# Editing a minibinder against an Aeromonas tetratricopeptide repeat protein

The target is a tetratricopeptide repeat protein from Aeromonas.

Target sequence: MEQLQNLKAEGRIEEARQHGLLQLAEHPQDAELHYEVAGLHDNLGREAQAILLYQRAIALGLTGEALRGAWLGLGAPQSSTWRRWRP

Starting binder: SEAERQQLIRELKQAIAMLEQMIRLIKGFIRFLKERIADLEAEGSGGALAEARRLKRDLAEAKGQLEKYQKRLERVKAKLAEAES

Folding the sequences together gives this model.
């Protein structure tokens, strides 16, 4: 986790993506890790992979601000009406 | 490699299916908003009209997101076509 955050802070996004994928292999049920790695794919223009990782993070029980960020990454409406309406 | 290409194809197809599901959800939300706005405008009280104005802002946002999602779907489909060629 600290190595991933260090790479991100240094702007080494592709290296961070590769490191994050190795961490996901070790922690396949970690919702927050899926969210973090989704954002790295998104930053690199890897839309298909980002979308799948955001969806998996939500399915694994993501909560709080990360959950809102995952819905934003998926392109969902941001209104409170949507949040109350969506299934 | 061929294995990498096939993995990418699988991921693109999965993303397309999910994007299509999200588009269906957003279209359902748009229908809901339109119906609710019509009901509120028919009621016509000051409170109902204020709520209708708020929902019209939500509707505009939802339509914008639908358009963005549809463009994203087209980009992913184009990448799939490229990967399969």
């Amino acid at each position: 986790m600290e190595q991933l955050q260090n790479l991100k802070a240094e702007g080494r996004i592709e290296e961070a993506r590769q490191h994050g994928l190795l961490q996901l292999a070790e922690h396949p049920q970690d919702a927050e890790l899926h969210y973090e790695v989704a954002g790295l794919h998104d930053n690199l223009g890897r839309e298909a992979q980002a979308i799948l990782l955001y969806q998996r993070a939500i399915a694994l029980g993501l909560t709080g601000e990360a959950l809102r960020g995952a819905w934003l990454g998926l392109g969902a409406p941001q209104s409170s009406t949507w949040r109350r309406w969506r299934p | 490699s061929e294995a990498e290409r096939q993995q990418l194809i699988r991921e693109l197809k999965q993303a397309i299916a999910m994007l299509e599901q999200m588009i269906r959800l957003i279209k359902g939300f748009i229908r809901f908003l339109k119906e609710r706005i019509a009901d509120l405008e028919a009621e016509g009280s000051g409170g109902a009209l204020a709520e209708a104005r708020r929902l019209k802002r939500d509707l505009a946002e939802a339509k914008g997101q639908l358009e963005k999602y549809q463009k994203r779907l087209e980009r992913v489909k184009a990448k799939l076509a490229e990967a399969e060629s």

All structures and binding changes here come from computer prediction, not laboratory measurement.

## R72->H

Binder R72, on helix 2, forms a salt bridge with target E47, touches target I51 and hydrogen-bonds to the target backbone at G73 and L74. Can histidine take its place?

Result: The edit is predicted to weaken binding greatly, leaving no reliable binding arrangement. Histidine is shorter and mostly uncharged, so it probably cannot reproduce arginine's network.

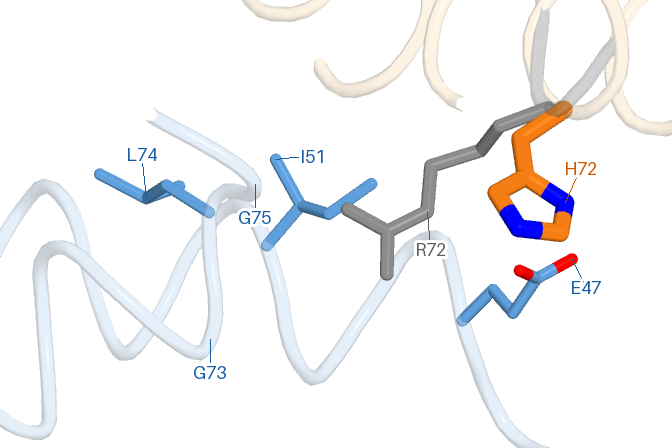
R72->H laid onto the starting pose near target E47, G73 and L74, with the old side chain gray, the new one orange and target residues blue. Here and below, any dashes link polar atoms that lie close in one sampled model; the text goes by what most predictions agree on, which may be fewer bonds.

## E11->M + A15->M + Y69->P

On helix 1, binder E11 hydrogen-bonds to target Q49, and A15 rests against target A48. On helix 2, Y69 contacts target L74 and G75. How do two methionines and a proline fare?

Result: Together they are predicted to weaken binding sharply, and the binder's placement becomes uncertain. Proline may distort helix 2, or M15 may crowd the interface.

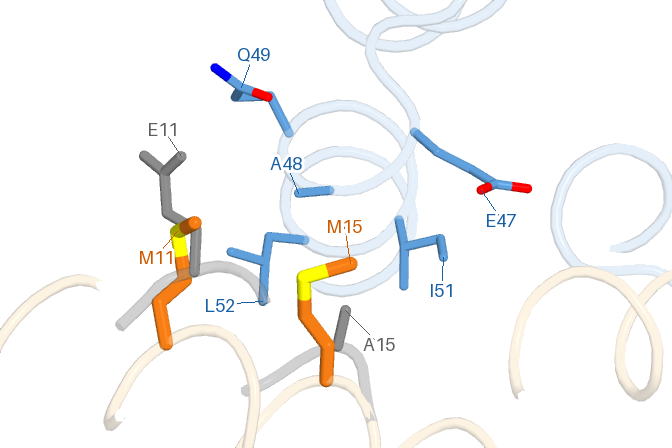
A15->M and E11->M near target A48, Q49 and L52.

## E11->W + F32->L + R54->Y

Binder E11 meets target Q49 and L52, F32 leans on target W85, and R54 has no steady partner. What does redistributing the aromatic rings do?

Result: Predicted binding weakens greatly, with no dependable model of the complex to show which edit is responsible.

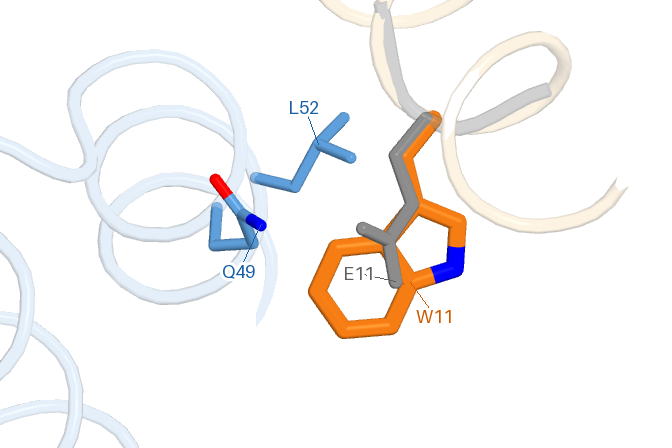
E11->W beside target Q49 and L52.

## M18->I + K68->W

Binder M18 lies against target I51 and Q55, while K68 makes no lasting contact. Do isoleucine and tryptophan suit these sites?

Result: The pair is predicted to strengthen binding and becomes the running best. I18 keeps both partners and W68 reaches target G75. Binder L12 also gains target A48, and binder A15 gains target I51. Compact isoleucine may seat helix 1 better while tryptophan covers the target's loop, though their contributions are not separated.

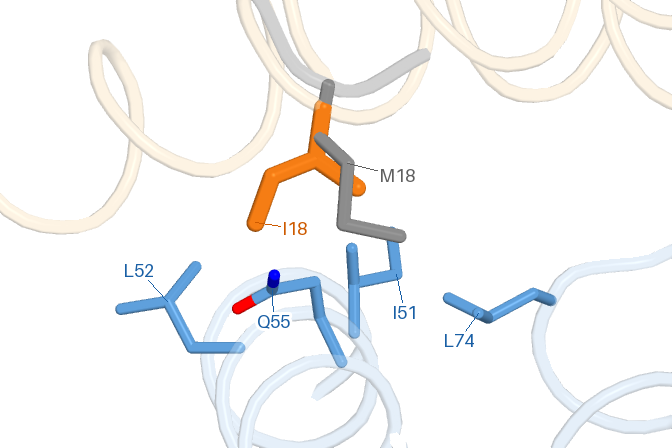
M18->I beside target I51 and Q55.

## I18->T + G28->V

Binder I18 touches target I51 and Q55, and G28 only grazes target W85. What happens with threonine and valine?

Result: This variant is predicted to weaken binding, although T18 adds a hydrogen bond to target Q55 and V28 meets target W85. Those gains may not repay the loss of nonpolar surface at position 18.

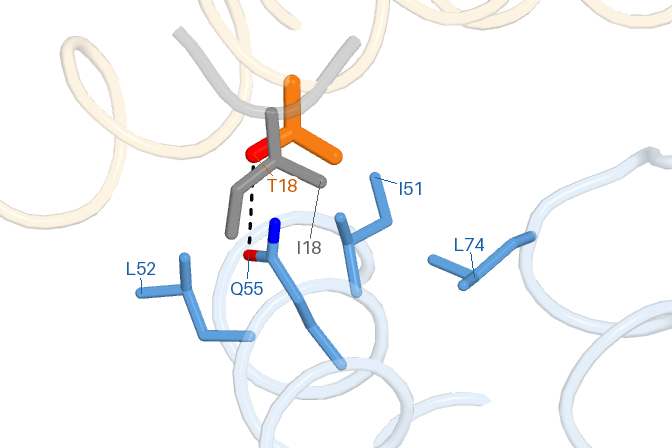
I18->T beside target I51 and Q55.

## I18->M + L55->Y + E61->D

Binder I18 sits by target I51, L55 brushes target T81, and E61 hydrogen-bonds to the target backbone at Q78 and S79. How do methionine, tyrosine and a shorter acid compare?

Result: They are predicted to weaken binding severely, and no convincing arrangement emerges. Methionine was compatible with the starting interface, so suspicion falls more on aspartate's short reach or tyrosine's bulk.

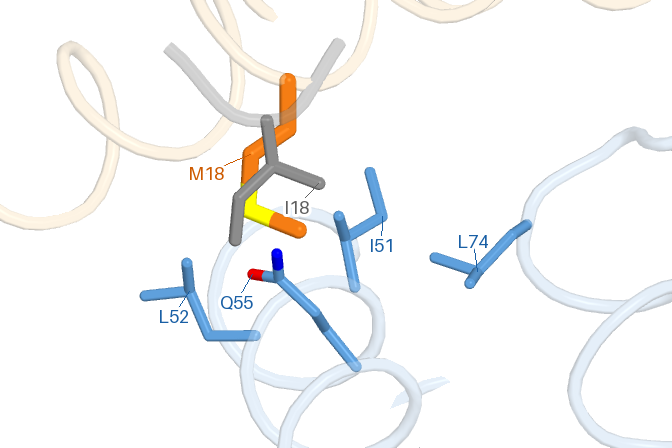
I18->M near target I51 and Q55.

## L12->K + L19->M + Q65->T

Binder L12 and L19 contact target A48 and I51 respectively, while Q65 hydrogen-bonds to the target backbone at G75 and A76. What follows from changing all three?

Result: Binding is predicted to weaken greatly, and the docking is unreliable. Lysine brings charge to a nonpolar contact, and threonine may be too short to reach the loop; either could contribute.

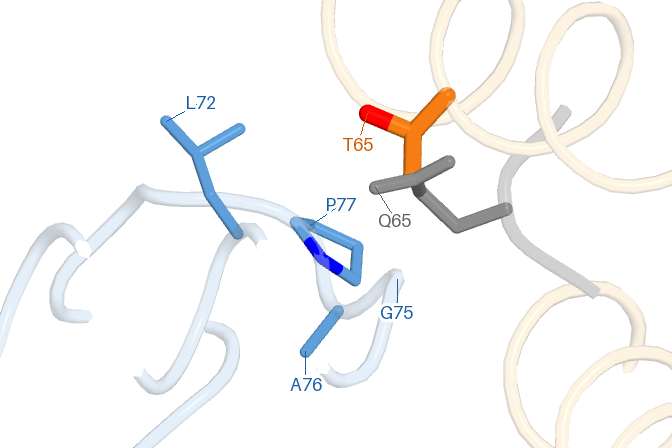
Q65->T near target G75, A76 and P77.

## A15->L + E61->M + W68->S

Binder A15 faces target A48 and I51, E61 bonds to the target's loop backbone, and W68 covers target G75. Do leucine, methionine and serine fit?

Result: The combination is predicted to weaken binding sharply, without a trustworthy structure. Methionine cannot replace glutamate's hydrogen bonds, but crowding by leucine or losing the tryptophan ring could also matter.

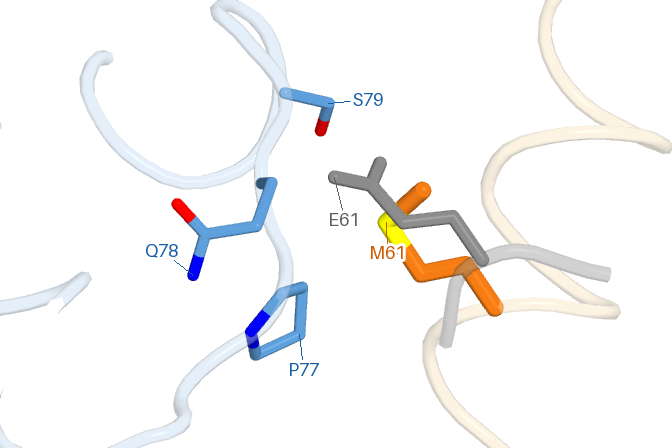
E61->M beside target P77, Q78 and S79.

## L19->E + D58->R

Binder L19 touches target I51, while D58 contacts target S79 and hydrogen-bonds to target T81. What comes of adding one charge and reversing another?

Result: Predicted binding weakens greatly, and where the binder sits is unclear. Burying glutamate against isoleucine is probably costly, and arginine may not fit where aspartate does.

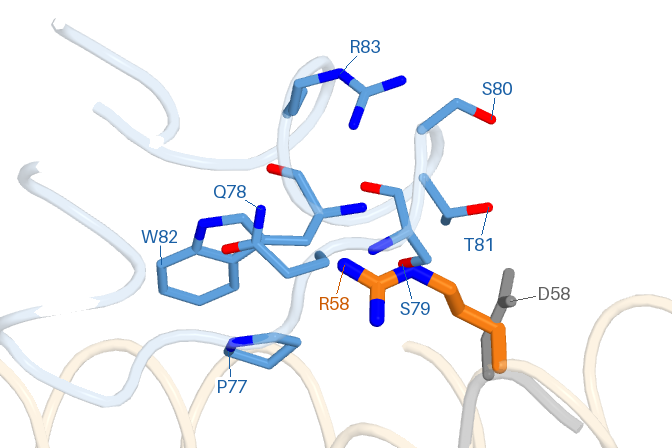
D58->R laid onto the running best's pose, near target S79 and T81.

## L8->H + I18->L

Binder L8 skims target Q49, and I18 rests on target I51 and Q55. Do histidine and leucine change anything?

Result: The edits are predicted to weaken binding. L18 keeps the same partners, H8 has no steady one, and binder L12 loses target A48. Side-chain branching at 18 may influence how the helix sits, though H8 could be responsible too.

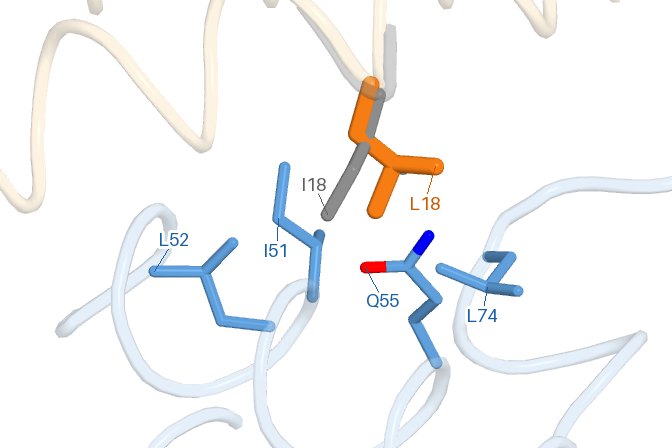
I18->L beside target I51 and Q55.

## L25->F

Binder L25 lies against target W85 and P87. Does an aromatic ring make a difference?

Result: Predicted binding is essentially unchanged, so leucine stays. F25 keeps target P87 and exchanges target W85 for W82, apparently an even trade.

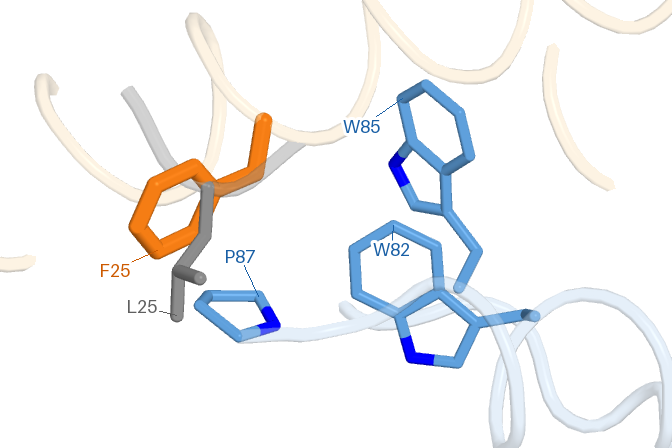
L25->F among target W82, W85 and P87.

## L25->D + Q65->Y

Binder L25 touches target W85 and P87, while Q65 bonds to the target backbone at G75 and A76. How do aspartate and tyrosine perform?

Result: They are predicted to weaken binding. D25 retains only target P87, and Y65 lies on the loop without glutamine's hydrogen bonds. Binder F29 also loses target P77, and binder E61 its bond to target Q78. Either edit could be loosening the fit.

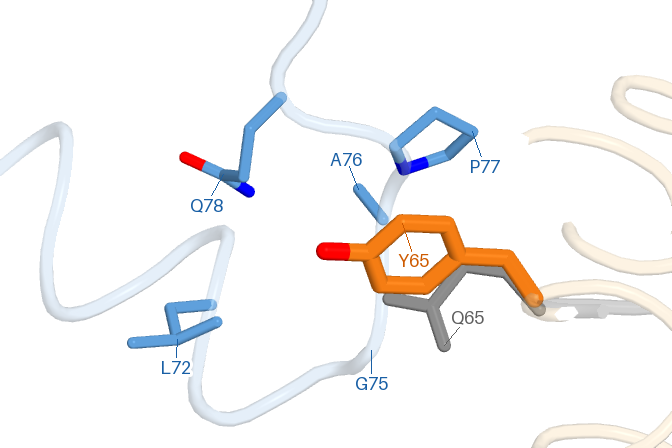
Q65->Y near target G75, A76 and P77.

## Q65->Y + Y69->T + K79->E

Binder Q65 and Y69 hydrogen-bond along the target backbone from L74 to A76, while K79 only brushes target G45 and E47. What does reworking this face of helix 2 do?

Result: It is predicted to strengthen binding greatly, and all three edits enter the running best. Y65 adds contact with target L72, T69 bonds to the backbone of target G75, and binder M22 gains target L74 and G75. E79 remains peripheral. A smaller residue at 69 may let the loop settle closer.

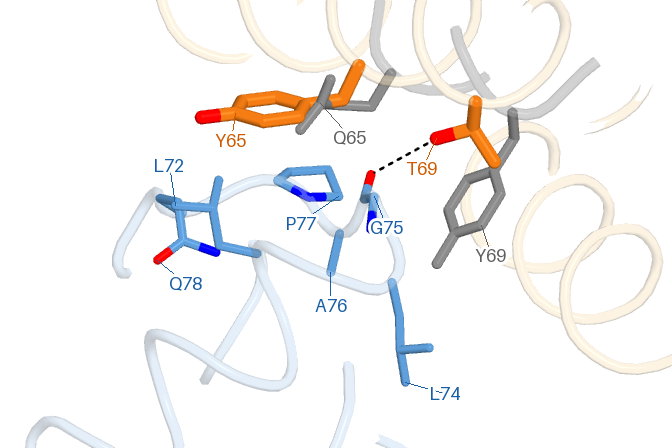
Q65->Y and Y69->T near target L72, L74, G75 and P77.

## Y65->Q

Binder Y65 spreads over target L72, G75, A76 and P77. What if glutamine returns?

Result: The reversal is predicted to strengthen binding and is carried forward. Q65 hydrogen-bonds to the backbone of target G75, while binder W68 and T69 gain packing against target G73 and G75 respectively. This seems to outweigh losses, including binder R72's bond to target G73. The previous gain therefore appears to belong to Y69->T + K79->E.

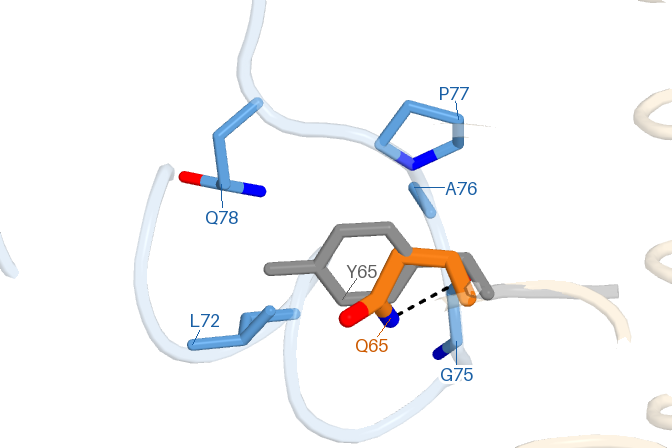
Y65->Q near target L72, G75, A76 and P77.

## D58->Q

Binder D58 touches target S79 and hydrogen-bonds to target T81. Does its charge matter?

Result: Predicted binding holds about level, and D58 stays. Q58 bonds to both residues, but binder E61 loses its bond to target S79. A neutral polar group seems sufficient here.

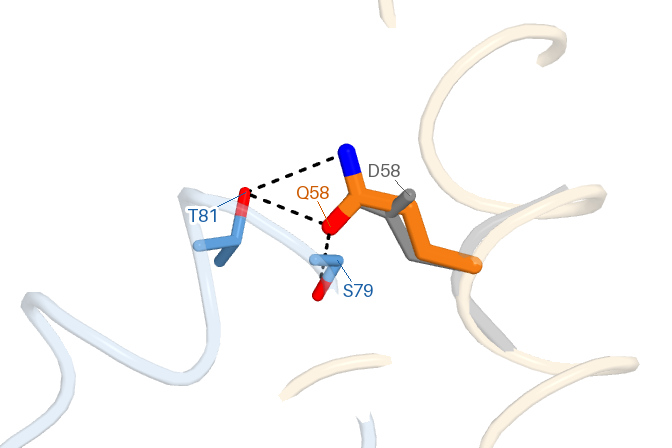
D58->Q beside target S79 and T81.

## M22->F + F29->M + R72->K

Binder M22 nestles among target W71, W82 and L74 through A76. F29 meets target P77, T81, W82 and W85, and R72 now forms salt bridges with target D42 and E47. Are related side chains interchangeable here?

Result: The swaps are predicted to weaken binding greatly. F22 and M29 keep their partners, but K72 makes neither salt bridge, and binder W68 and T69 lose some packing. The missing bridges are a plausible cause, although no edit is isolated.

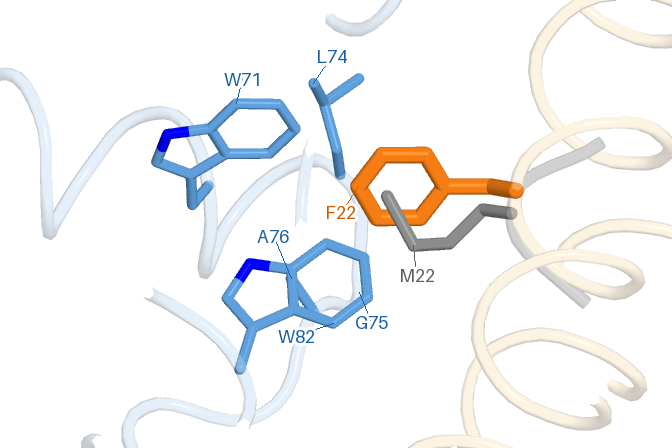
M22->F among target W71, L74 and W82.

## M22->W + F32->L + W68->H

Binder M22 sits by target W71 and W82, F32 on target W85, and W68 over target G73 and G75. What does enlarging the first and shrinking the others do?

Result: This is predicted to weaken binding. L32 keeps its partner, but H68 has no steady contact, and binder W22 and T69 lose target G75. Bulk at 22 may displace the loop, or histidine may be too small to cover it.

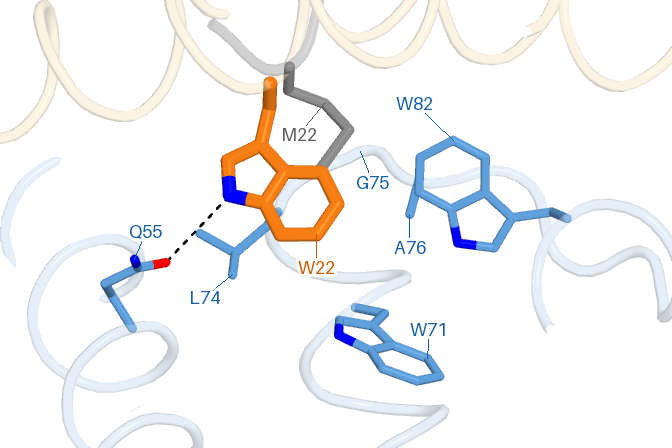
M22->W among target W71, L74 and W82.

## E11->S + V76->I

Binder E11 contacts target Q49 and L52, while V76 scarcely reaches target E47 and A48. How do serine and isoleucine compare?

Result: Binding is predicted to stay much the same, and neither edit is kept. S11 loses the hydrogen bond to target Q49, while I76 makes fuller contact with target E47 and A48, perhaps compensating.

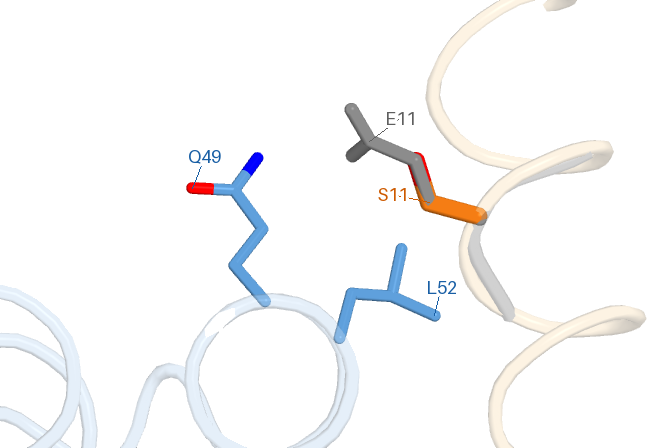
E11->S near target Q49 and L52.

## L8->E + F29->Y + D58->E

Binder L8 has no steady partner, F29 sits among target P77, T81, W82 and W85, and D58 bonds to target T81. What do two glutamates and a tyrosine bring?

Result: Predicted binding is about the same, so the running best stands. Y29 adds hydrogen bonds to target S79 and the backbone of target W82, E58 preserves aspartate's contacts, and E8 stays unengaged. Binder E11 loses its bond to target Q49. The new bonds may merely replace bonds to water.

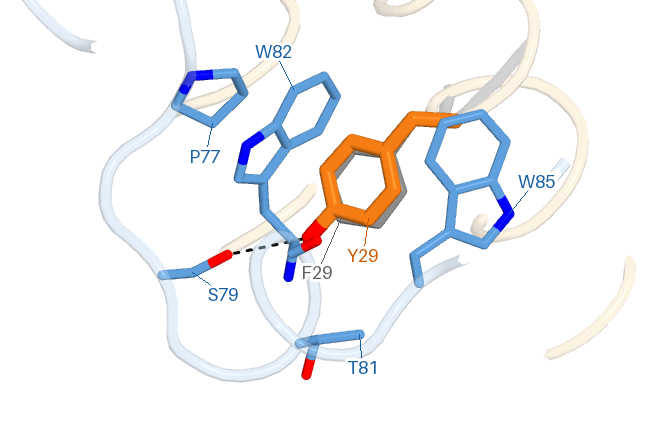
F29->Y among target S79, T81, W82 and W85.

## M18->I + K68->W + Y69->T + K79->E

The best design overall carries these four edits and is predicted to bind far more strongly than the start.

Final binder: SEAERQQLIRELKQAIAILEQMIRLIKGFIRFLKERIADLEAEGSGGALAEARRLKRDLAEAKGQLEWTQKRLERVKAELAEAES

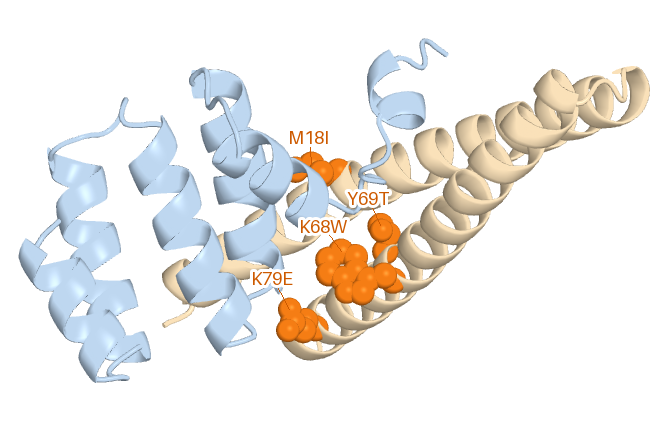
The final complex, with the target pale blue, the binder pale orange and the changed side chains as orange spheres.

## What this target wants

On binder helix 1, the predictions favor a nonpolar face. A15, I18 and L19 surround target I51, while M22, I26, F29 and F32 line the surface formed by target W71, W82 and W85. Every variant replacing I18 fares worse, though always alongside other edits.

On helix 2, they favor polar side chains that reach the target's loop backbone: E61 for target Q78 and S79, and Q65 and the small T69 for target G75, with W68's broad ring alongside. Binder R72 pairs with target D42 and E47, and binder R75 also with target E47. Binder E79 lies near that same acid, so its presence is no evidence that negative charge helps there.

Binder positions 25 and 58 tolerate phenylalanine and glutamine respectively, and extra hydrogen bonds do not guarantee a gain. The predictions argue against replacing R72 and, less certainly because the edits come in groups, against charges on the nonpolar face, proline within helix 2, and shortening or removing the acid at 61.